Biochemist: An isoleucine lies exposed on a strand of this target, a TonB family C-terminal domain from Enterobacterales, and a nanobody is modelled against it. Both chains are numbered sequentially, without antibody numbering.

The target: MSGHQGWQSEVHQRIAKTKRYPRAALRYRSTGVSHIKVVLDSRGQVIAASLLNSSGTKILDKEALATISRAAPFPTPPETLLVDGRVEFIAPIVFDTTSI

The starting nanobody: QVQLQESGGGLVQAGGSLRLSCAVSGSTISIYYMDWYRQAPGKQRELVASLRSSGSTNYADSVKGRFTITRDNAKNTVYLQMNSLKPEDTAVYYCHARRLLTLGGSEPYDYWGQGTQVTVSS

A model of the two together, with the target as the first chain:
């Protein structure tokens, strides 16, 4: 349990540090959440990433996928999370420009 | 509310085939680990086949080469193709789903279907 939370926190931090708000999206004040389904191997390399739910804006969805690719390799998954040498998870990638 | 409904069970002679279906409502199967379990009278429920969203599969040794788990995302349905059936395969077969981990989300919740009876006569 706690080992999973630590790894999840590291993955979240990696995504947050790698995420970039596209300038075009900022210009139009586009916001939203892209949900990306991610598959990692046992070394944290991205085997697959796909858009599960759109943010409502193609530019943000493209950046969300690019963020996952740029963030690789992720922190090594705990052995308890691996099934057949892989872990699958959903990453919400949040884009929020204001506190409206 | 997520619900799993199995179908396709029945009586079949040894050597025959059946295809079980598990229709999922209330969510998309693409965000779940999907499994088939079975339970024979007086025995504990055992894992038969697993399907990951990556397409990876795993099978119990007793069914390898005879059973195949597949999915149809458009129909939101998981299948178990059972070939070369033996009397030892007689059991209630259950569909099982466990949600994928979501970063920052709640712990995954397990869902079970009601089961479908498979009876293999000699």
């Amino acid at each position: 349990m706690s080992g999973h939370q630590g790894w999840q926190s590291e993955v979240h931090q990696r995504i947050a540090k790698t995420k970039r708000y596209p300038r075009a999206a900022l210009r139009y004040r586009s916001t939203g959440v892209s949900h990306i389904k991610v598959v990692l191997d046992s070394r944290g390399q991205v085997i697959a990433a796909s858009l599960l739910n759109s943010s409502g804006t193609k530019i943000l969805d493209k950046e969300a996928l690019a963020t996952i690719s740029r963030a690789a390799p992720f922190p090594t998954p705990p052995e308890t999370l691996l099934v057949d040498g892989r872990v699958e998870f959903i990453a919400p990638i949040v884009f929020d420009t204001t506190s409206i | 509310q997520v619900q799993l409904q199995e179908s396709g069970g029945g009586l079949v002679q040894a050597g025959g085939s059946l295809r079980l279906s598990c229709a999922v409502s209330g969510s998309t199967i693409s965000i779940y680990y999907m499994d088939w379990y079975r339970q024979a009278p007086g025995k504990q429920r055992e894992l038969v086949a697993s399907l990951r969203s990556s397409g990876s599969t795993n099978y119990a040794d007793s069914v390898k080469g005879r059973f195949t788990i597949t999915r149809d995302n458009a129909k939101n349905t998981v299948y178990l193709q059972m070939n070369s059936l033996k009397p030892e395969d007689t059991a209630v077969y259950y569909c099982h789903a466990r949600r994928l981990l979501t970063l920052g989300g709640s712990e995954p919740y397990d869902y079970w279907g009601q089961g479908t009876q498979v009876t293999v006569s000699s």

How do they meet?

Structural biologist: That isoleucine is the target's I90, whose backbone pairs with the binder's CDR3. CDR1 touches its side chain, while CDR2 lies near the target's E88. All structures and binding effects here are computed estimates, unconfirmed by experiment. Each mutant is compared with the working design, the best so far.

Biochemist: What do Y33N, R52S and L100M do to the starting nanobody?

Structural biologist: The binder's Y33 in CDR1 rests on the target's E88 and hydrogen-bonds to its backbone, R52 in CDR2 touches V83, and L100 in CDR3 lies against K37 and I90. This mutant is less likely to bind, by the model. It has no reliable pose, and no single mutation can be blamed.

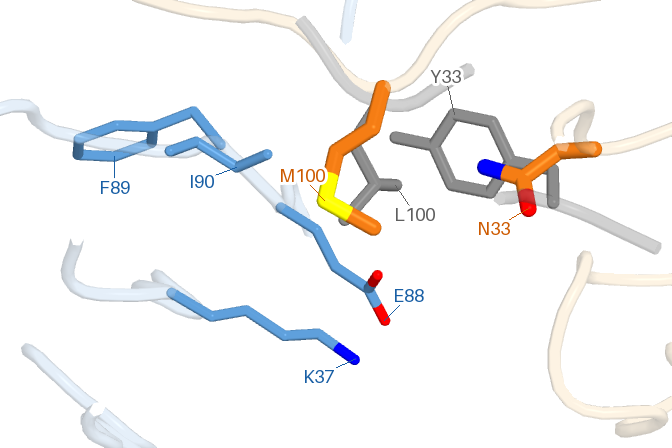
L100M and Y33N near the target's K37, E88, F89 and I90, with old side chains gray, new ones orange and target residues blue. Dashes in these pictures mark polar contacts in a single prediction; a bond that most other predictions lack is treated as absent in the text.

Biochemist: And L100Y alone?

Structural biologist: Replacing that leucine beside the target's K37 and I90 is expected to reduce affinity. The mutant cannot be placed with confidence; perhaps a rigid ring fits poorly there.

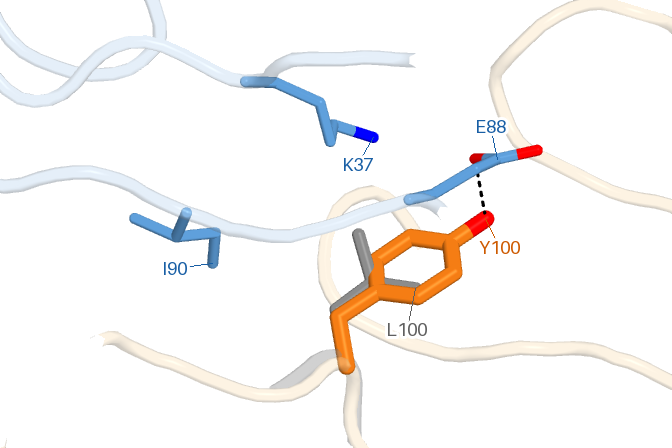
L100Y beside the target's K37, E88 and I90.

Biochemist: What about L103W, further along CDR3?

Structural biologist: The leucine nestles among the target's Q8, V11, F89 and A91, between helix and strand, and pairs backbones with I90. With tryptophan, the modelled interaction gets much weaker. No dependable pose emerges, possibly because the indole is too large for that hollow.

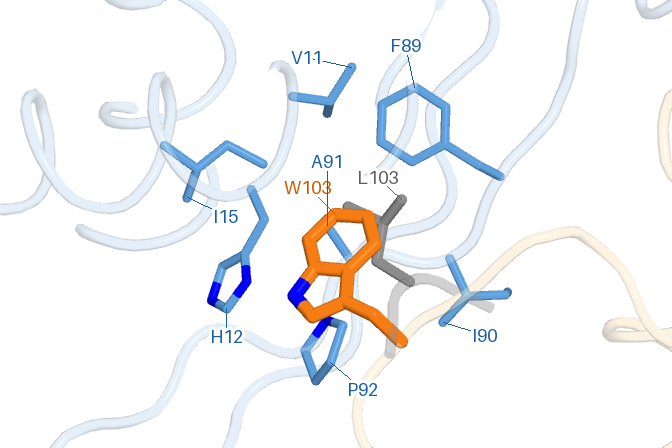
L103W among the target's V11, I15, F89, I90 and A91.

Biochemist: How does I31V fare in CDR1?

Structural biologist: The isoleucine contacts the target's L52 and I90. Predicted affinity is essentially unchanged, and the working design keeps I31. Valine reaches both partners, so the extra carbon seems to matter little.

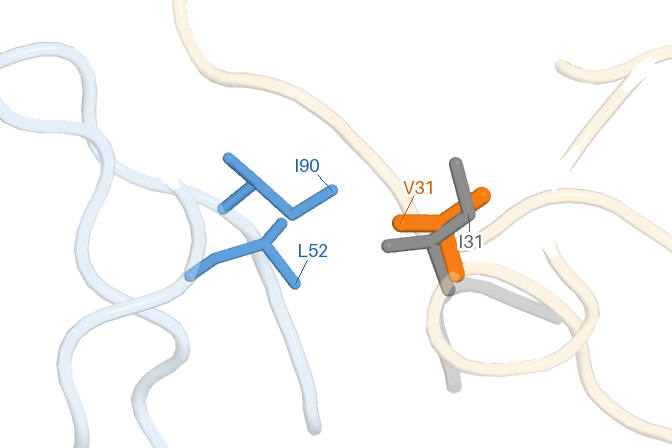
I31V against the target's L52 and I90.

Biochemist: Suppose S30D, R52L and S56R come together.

Structural biologist: The binder's S30 grazes the target's K37, R52 touches V83, and S56 brushes D84 and R86. The combination is expected to enhance affinity and becomes the working design. D30 hydrogen-bonds through its backbone to K37, and the binder's L52 contacts V83 and E88. R56 lies along D84 and R86, forming a salt bridge with D84 despite the like charge of R86. That pairing plausibly helps, though this mutant cannot apportion credit.

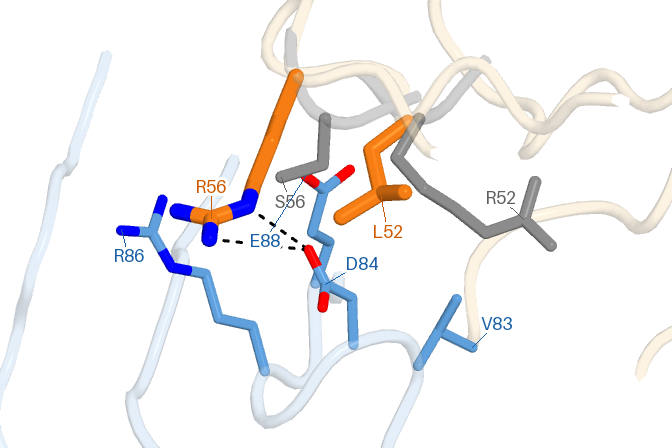
R52L and S56R near the target's V83, D84, R86 and E88.

Biochemist: What happens with L101I and S106A in CDR3?

Structural biologist: L101 touches the target's Q8 and pairs backbones with I90, while S106 has no lasting contact. The modelled interaction gets stronger, so both mutations are carried forward. The contacts stay the same and don't explain the gain. Isoleucine's preference for extended backbones might contribute, but neither mutation is isolated.

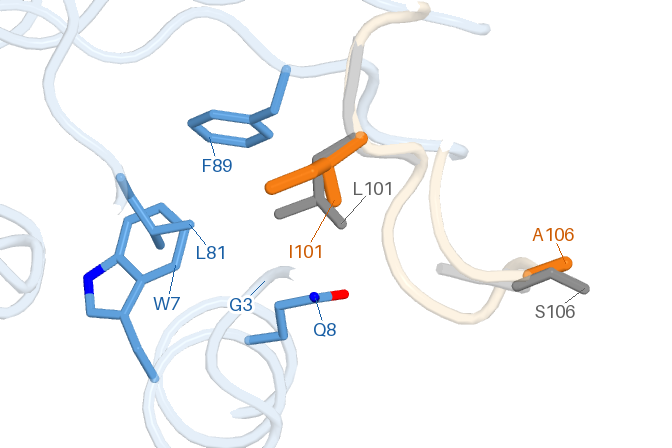
L101I and S106A, with the target's W7, Q8, L81 and F89.

Biochemist: And D30S with I31S and S54G?

Structural biologist: The binder's D30 bonds through its backbone to the target's K37, I31 covers L52 and I90, and S54 hydrogen-bonds to E88 through backbone and side chain. By the model, this mutant is far less likely to bind. Its pose is uncertain. Losing the nonpolar contact at 31 could matter, as could a more flexible CDR2.

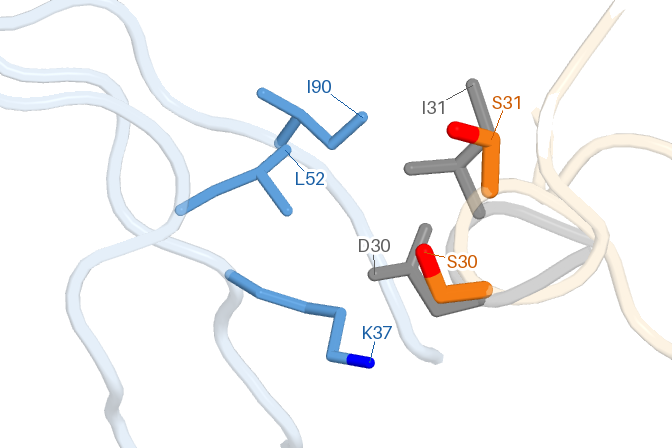
I31S and D30S laid onto the earlier design's pose, near the target's K37, L52 and I90.

Biochemist: What does the reversion L52R do?

Structural biologist: The binder's leucine lies against the target's V83 and E88. Restoring arginine is expected to reduce affinity. It keeps only V83, and the binder's Y33 loses its own contact with that valine. A compact nonpolar side chain seems to suit this spot better.

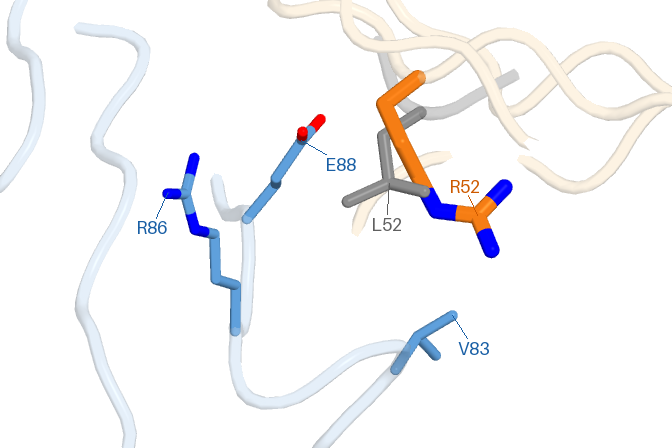
L52R near the target's V83, R86 and E88.

Biochemist: What about S54I?

Structural biologist: This serine in CDR2 makes those hydrogen bonds to the target's E88. The mutant is more likely to bind, by the model, and becomes the working design. I54 settles onto the target's V39, I47 and A48, and its neighbours rearrange. The binder's S53 gives up a bond to K37, touches V39 and bonds to R86, while the binder's L52 trades V83 and E88 for D84. Covering a nonpolar patch probably outweighs the lost hydrogen bonds.

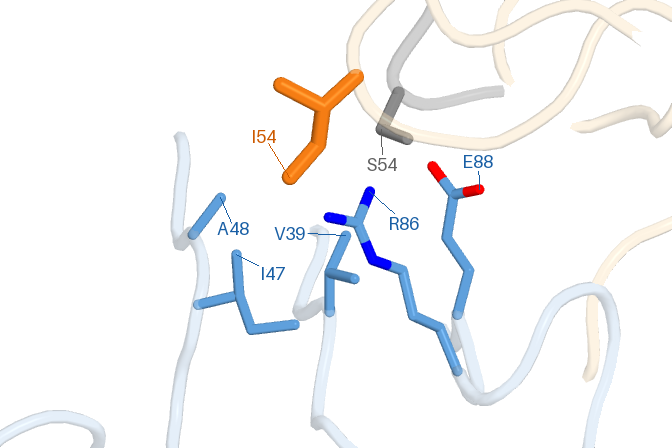
S54I with the target's V39, I47, A48, R86 and E88.

Biochemist: And S53R next door?

Structural biologist: S53 touches the target's V39 and bonds to R86 through both backbone and side chain. Here the modelled interaction gets much weaker. The arginine lies on E88 instead, and the binder's I54 loses I47 and A48, although D30 gains a salt bridge with K37. The long side chain probably pushes CDR2 off the nonpolar patch.

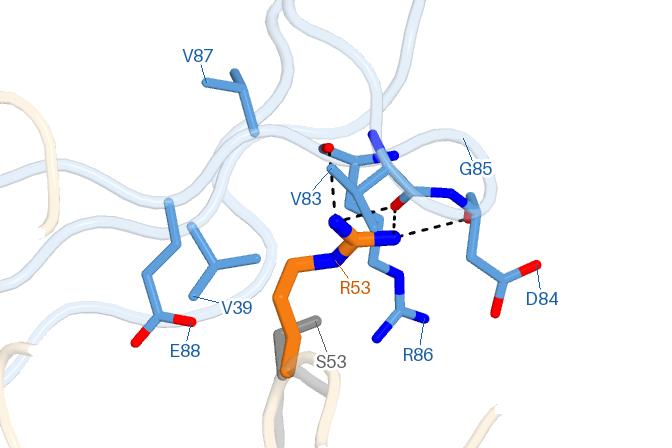
S53R near the target's V39, R86 and E88.

Biochemist: How does Y33R turn out?

Structural biologist: The tyrosine now rests on the target's V83 and hydrogen-bonds to the backbone of E88. Arginine is expected to reduce affinity sharply. It only skims V83. The binder's S53 loses V39 and its side-chain bond to R86, and both S53 and I54 bond to E88. The ring may help hold neighbouring CDR2 in position.

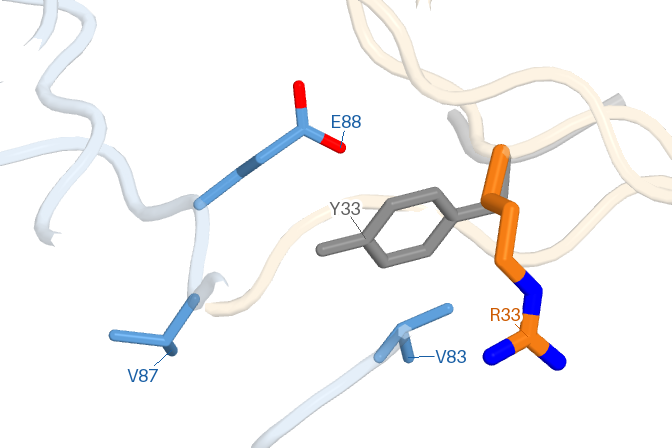
Y33R beside the target's V83, V87 and E88.

Biochemist: What if S53R is paired with P108V?

Structural biologist: The binder's S53 contacts the target's V39 and R86, whereas P108 in CDR3 has no persistent partner. The model makes this mutant far less likely to bind. It yields no trustworthy pose. S53R alone could account for the drop, leaving the valine's effect unclear.

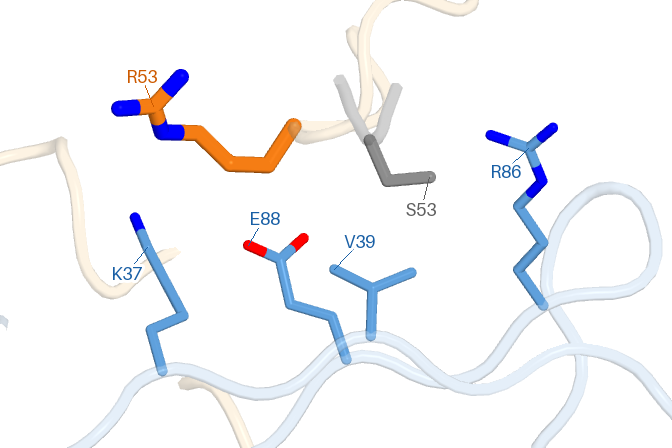
S53R with the target's K37, V39, R86 and E88.

Biochemist: And R56S with E107R?

Structural biologist: R56 lies along the target's D84 and R86, with a salt bridge to D84 and a hydrogen bond to its backbone. E107 in CDR3 just brushes S2 and Q5. The modelled interaction gets far weaker. S56 keeps a hydrogen bond to D84, and R107 finds no stable partner. The binder's S53 loses V39 and I54 loses A48, so removing the salt bridge may let CDR2 slip.

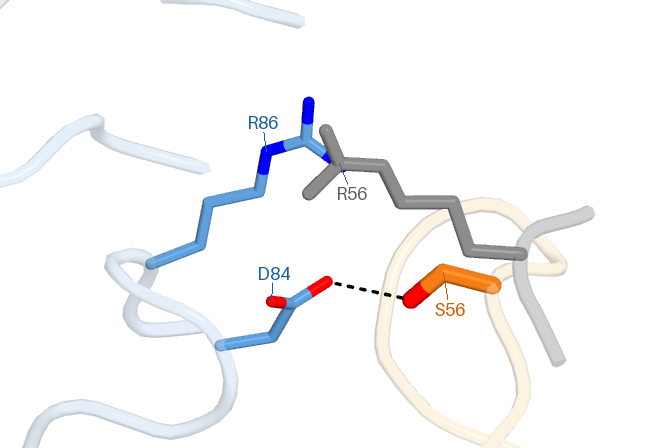
R56S beside the target's D84 and R86.

Biochemist: What comes of S53V, R56S and T102Y?

Structural biologist: The binder's S53 and R56 hold the target's V39, D84 and R86, and T102 in CDR3 sits on I90 and P92. A large reduction in affinity is expected. Y102 keeps both partners and adds a hydrogen bond to the target's H35. But V53 touches V39, R86 and E88 without hydrogen bonding, and S56 scarcely reaches D84. Losses in CDR2 could mask any benefit from the tyrosine.

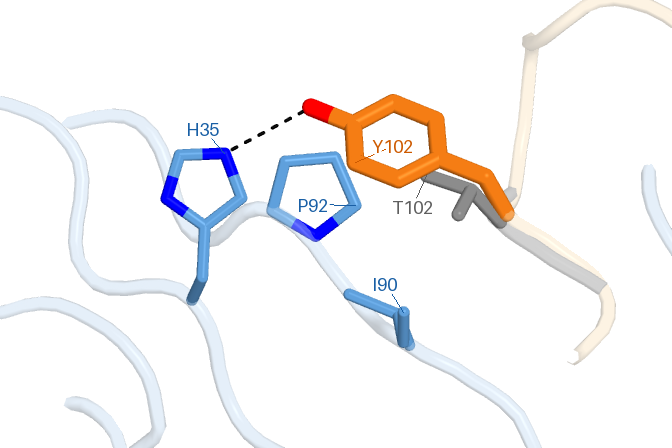
T102Y against the target's H35, I90 and P92.

Biochemist: What does R56S do by itself?

Structural biologist: It removes the arginine that bridges to the target's D84 and lies along R86. Binding becomes far less likely, by the model. Serine only grazes those residues, the binder's S53 shifts from V39 toward E88, and I54 loses I47. This mutation suffices for a large drop, suggesting that the arginine anchors the loop.

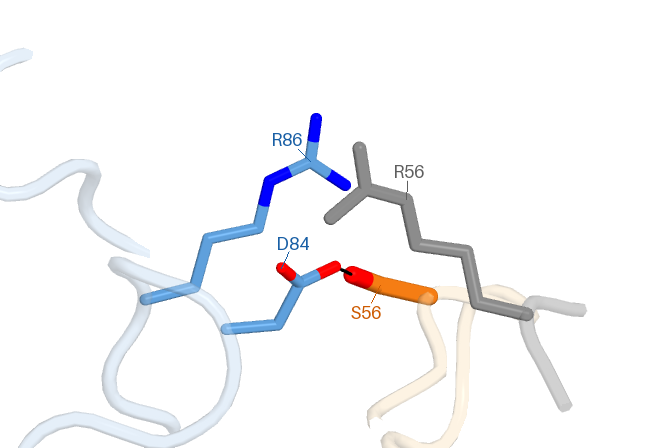
R56S with the target's D84 and R86.

Biochemist: How about Y33I, R56V and T102I?

Structural biologist: The binder's Y33 contacts the target's V83 and E88, R56 engages D84 and R86, and T102 covers I90 and P92. Together, these mutations make the modelled interaction much weaker. I102 keeps its partners, but I33 hardly touches E88, and V56 meets D84 and R86 without a salt bridge. The binder's S53 swaps V39 for K37. Nonpolar contact apparently cannot replace the lost polar bonds, though the effects are entangled.

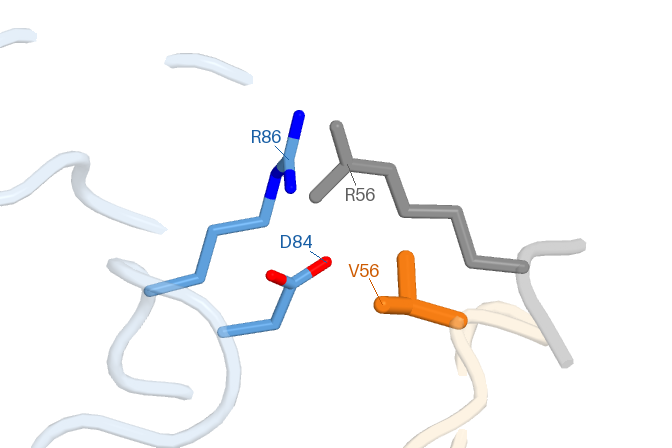
R56V against the target's D84 and R86.

Biochemist: And D30Y with Y33I?

Structural biologist: D30 bonds through its backbone to the target's K37, and Y33 sits on V83 while bonding to the E88 backbone. The pair is expected to reduce affinity greatly. Y30 keeps its backbone bond, adds hydrogen bonds to the target's K37 and S50, and touches its L52. Yet I33 only skims V83 and E88, and the binder's S53 again leaves V39. Losing Y33 is the likelier cause, given Y33R, but neither mutation is isolated.

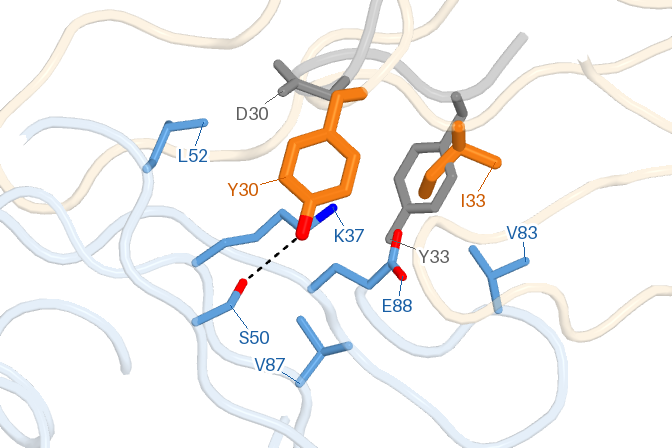
D30Y and Y33I near the target's K37, S50, L52, V83 and E88.

Biochemist: Which design comes out best overall?

Structural biologist: The one carrying S30D, R52L, S54I, S56R, L101I and S106A. By the model, it is far more likely to bind than the starting nanobody, and its interface is confidently predicted.

Its sequence: QVQLQESGGGLVQAGGSLRLSCAVSGSTIDIYYMDWYRQAPGKQRELVASLLSIGRTNYADSVKGRFTITRDNAKNTVYLQMNSLKPEDTAVYYCHARRLITLGGAEPYDYWGQGTQVTVSS

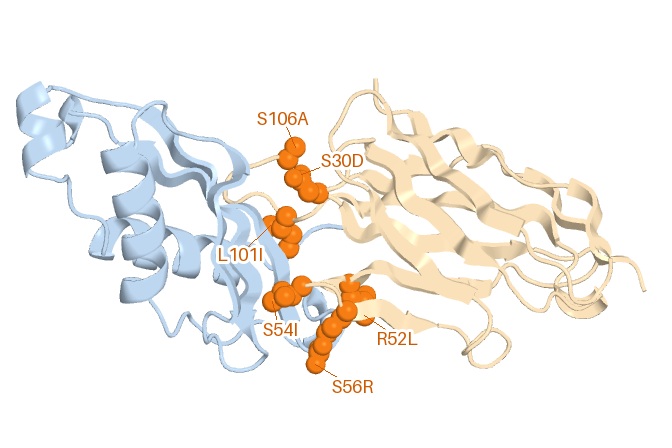
The final complex, with the target pale blue, the binder pale orange and side chains that differ from the start as orange spheres.

Biochemist: So what does this target want from a binder?

Structural biologist: The predictions favor a CDR3 that pairs backbones with the target's I90 through positions 101 and 103, with isoleucine at 101 and leucines at 100 and 103. In CDR1, they favor isoleucine or valine at 31, over the target's L52 and I90, and tyrosine at 33, reaching V83 and the E88 backbone.

In CDR2, they favor leucine at 52, a small serine at 53 bonding to the target's R86, isoleucine at 54 covering V39, I47 and A48, and arginine at 56 pairing with D84.

They disfavor tyrosine at 100, tryptophan at 103, arginine at 33, 52 or 53, and shortening R56. Extra contacts elsewhere do not rescue the mutants that give up Y33 or R56.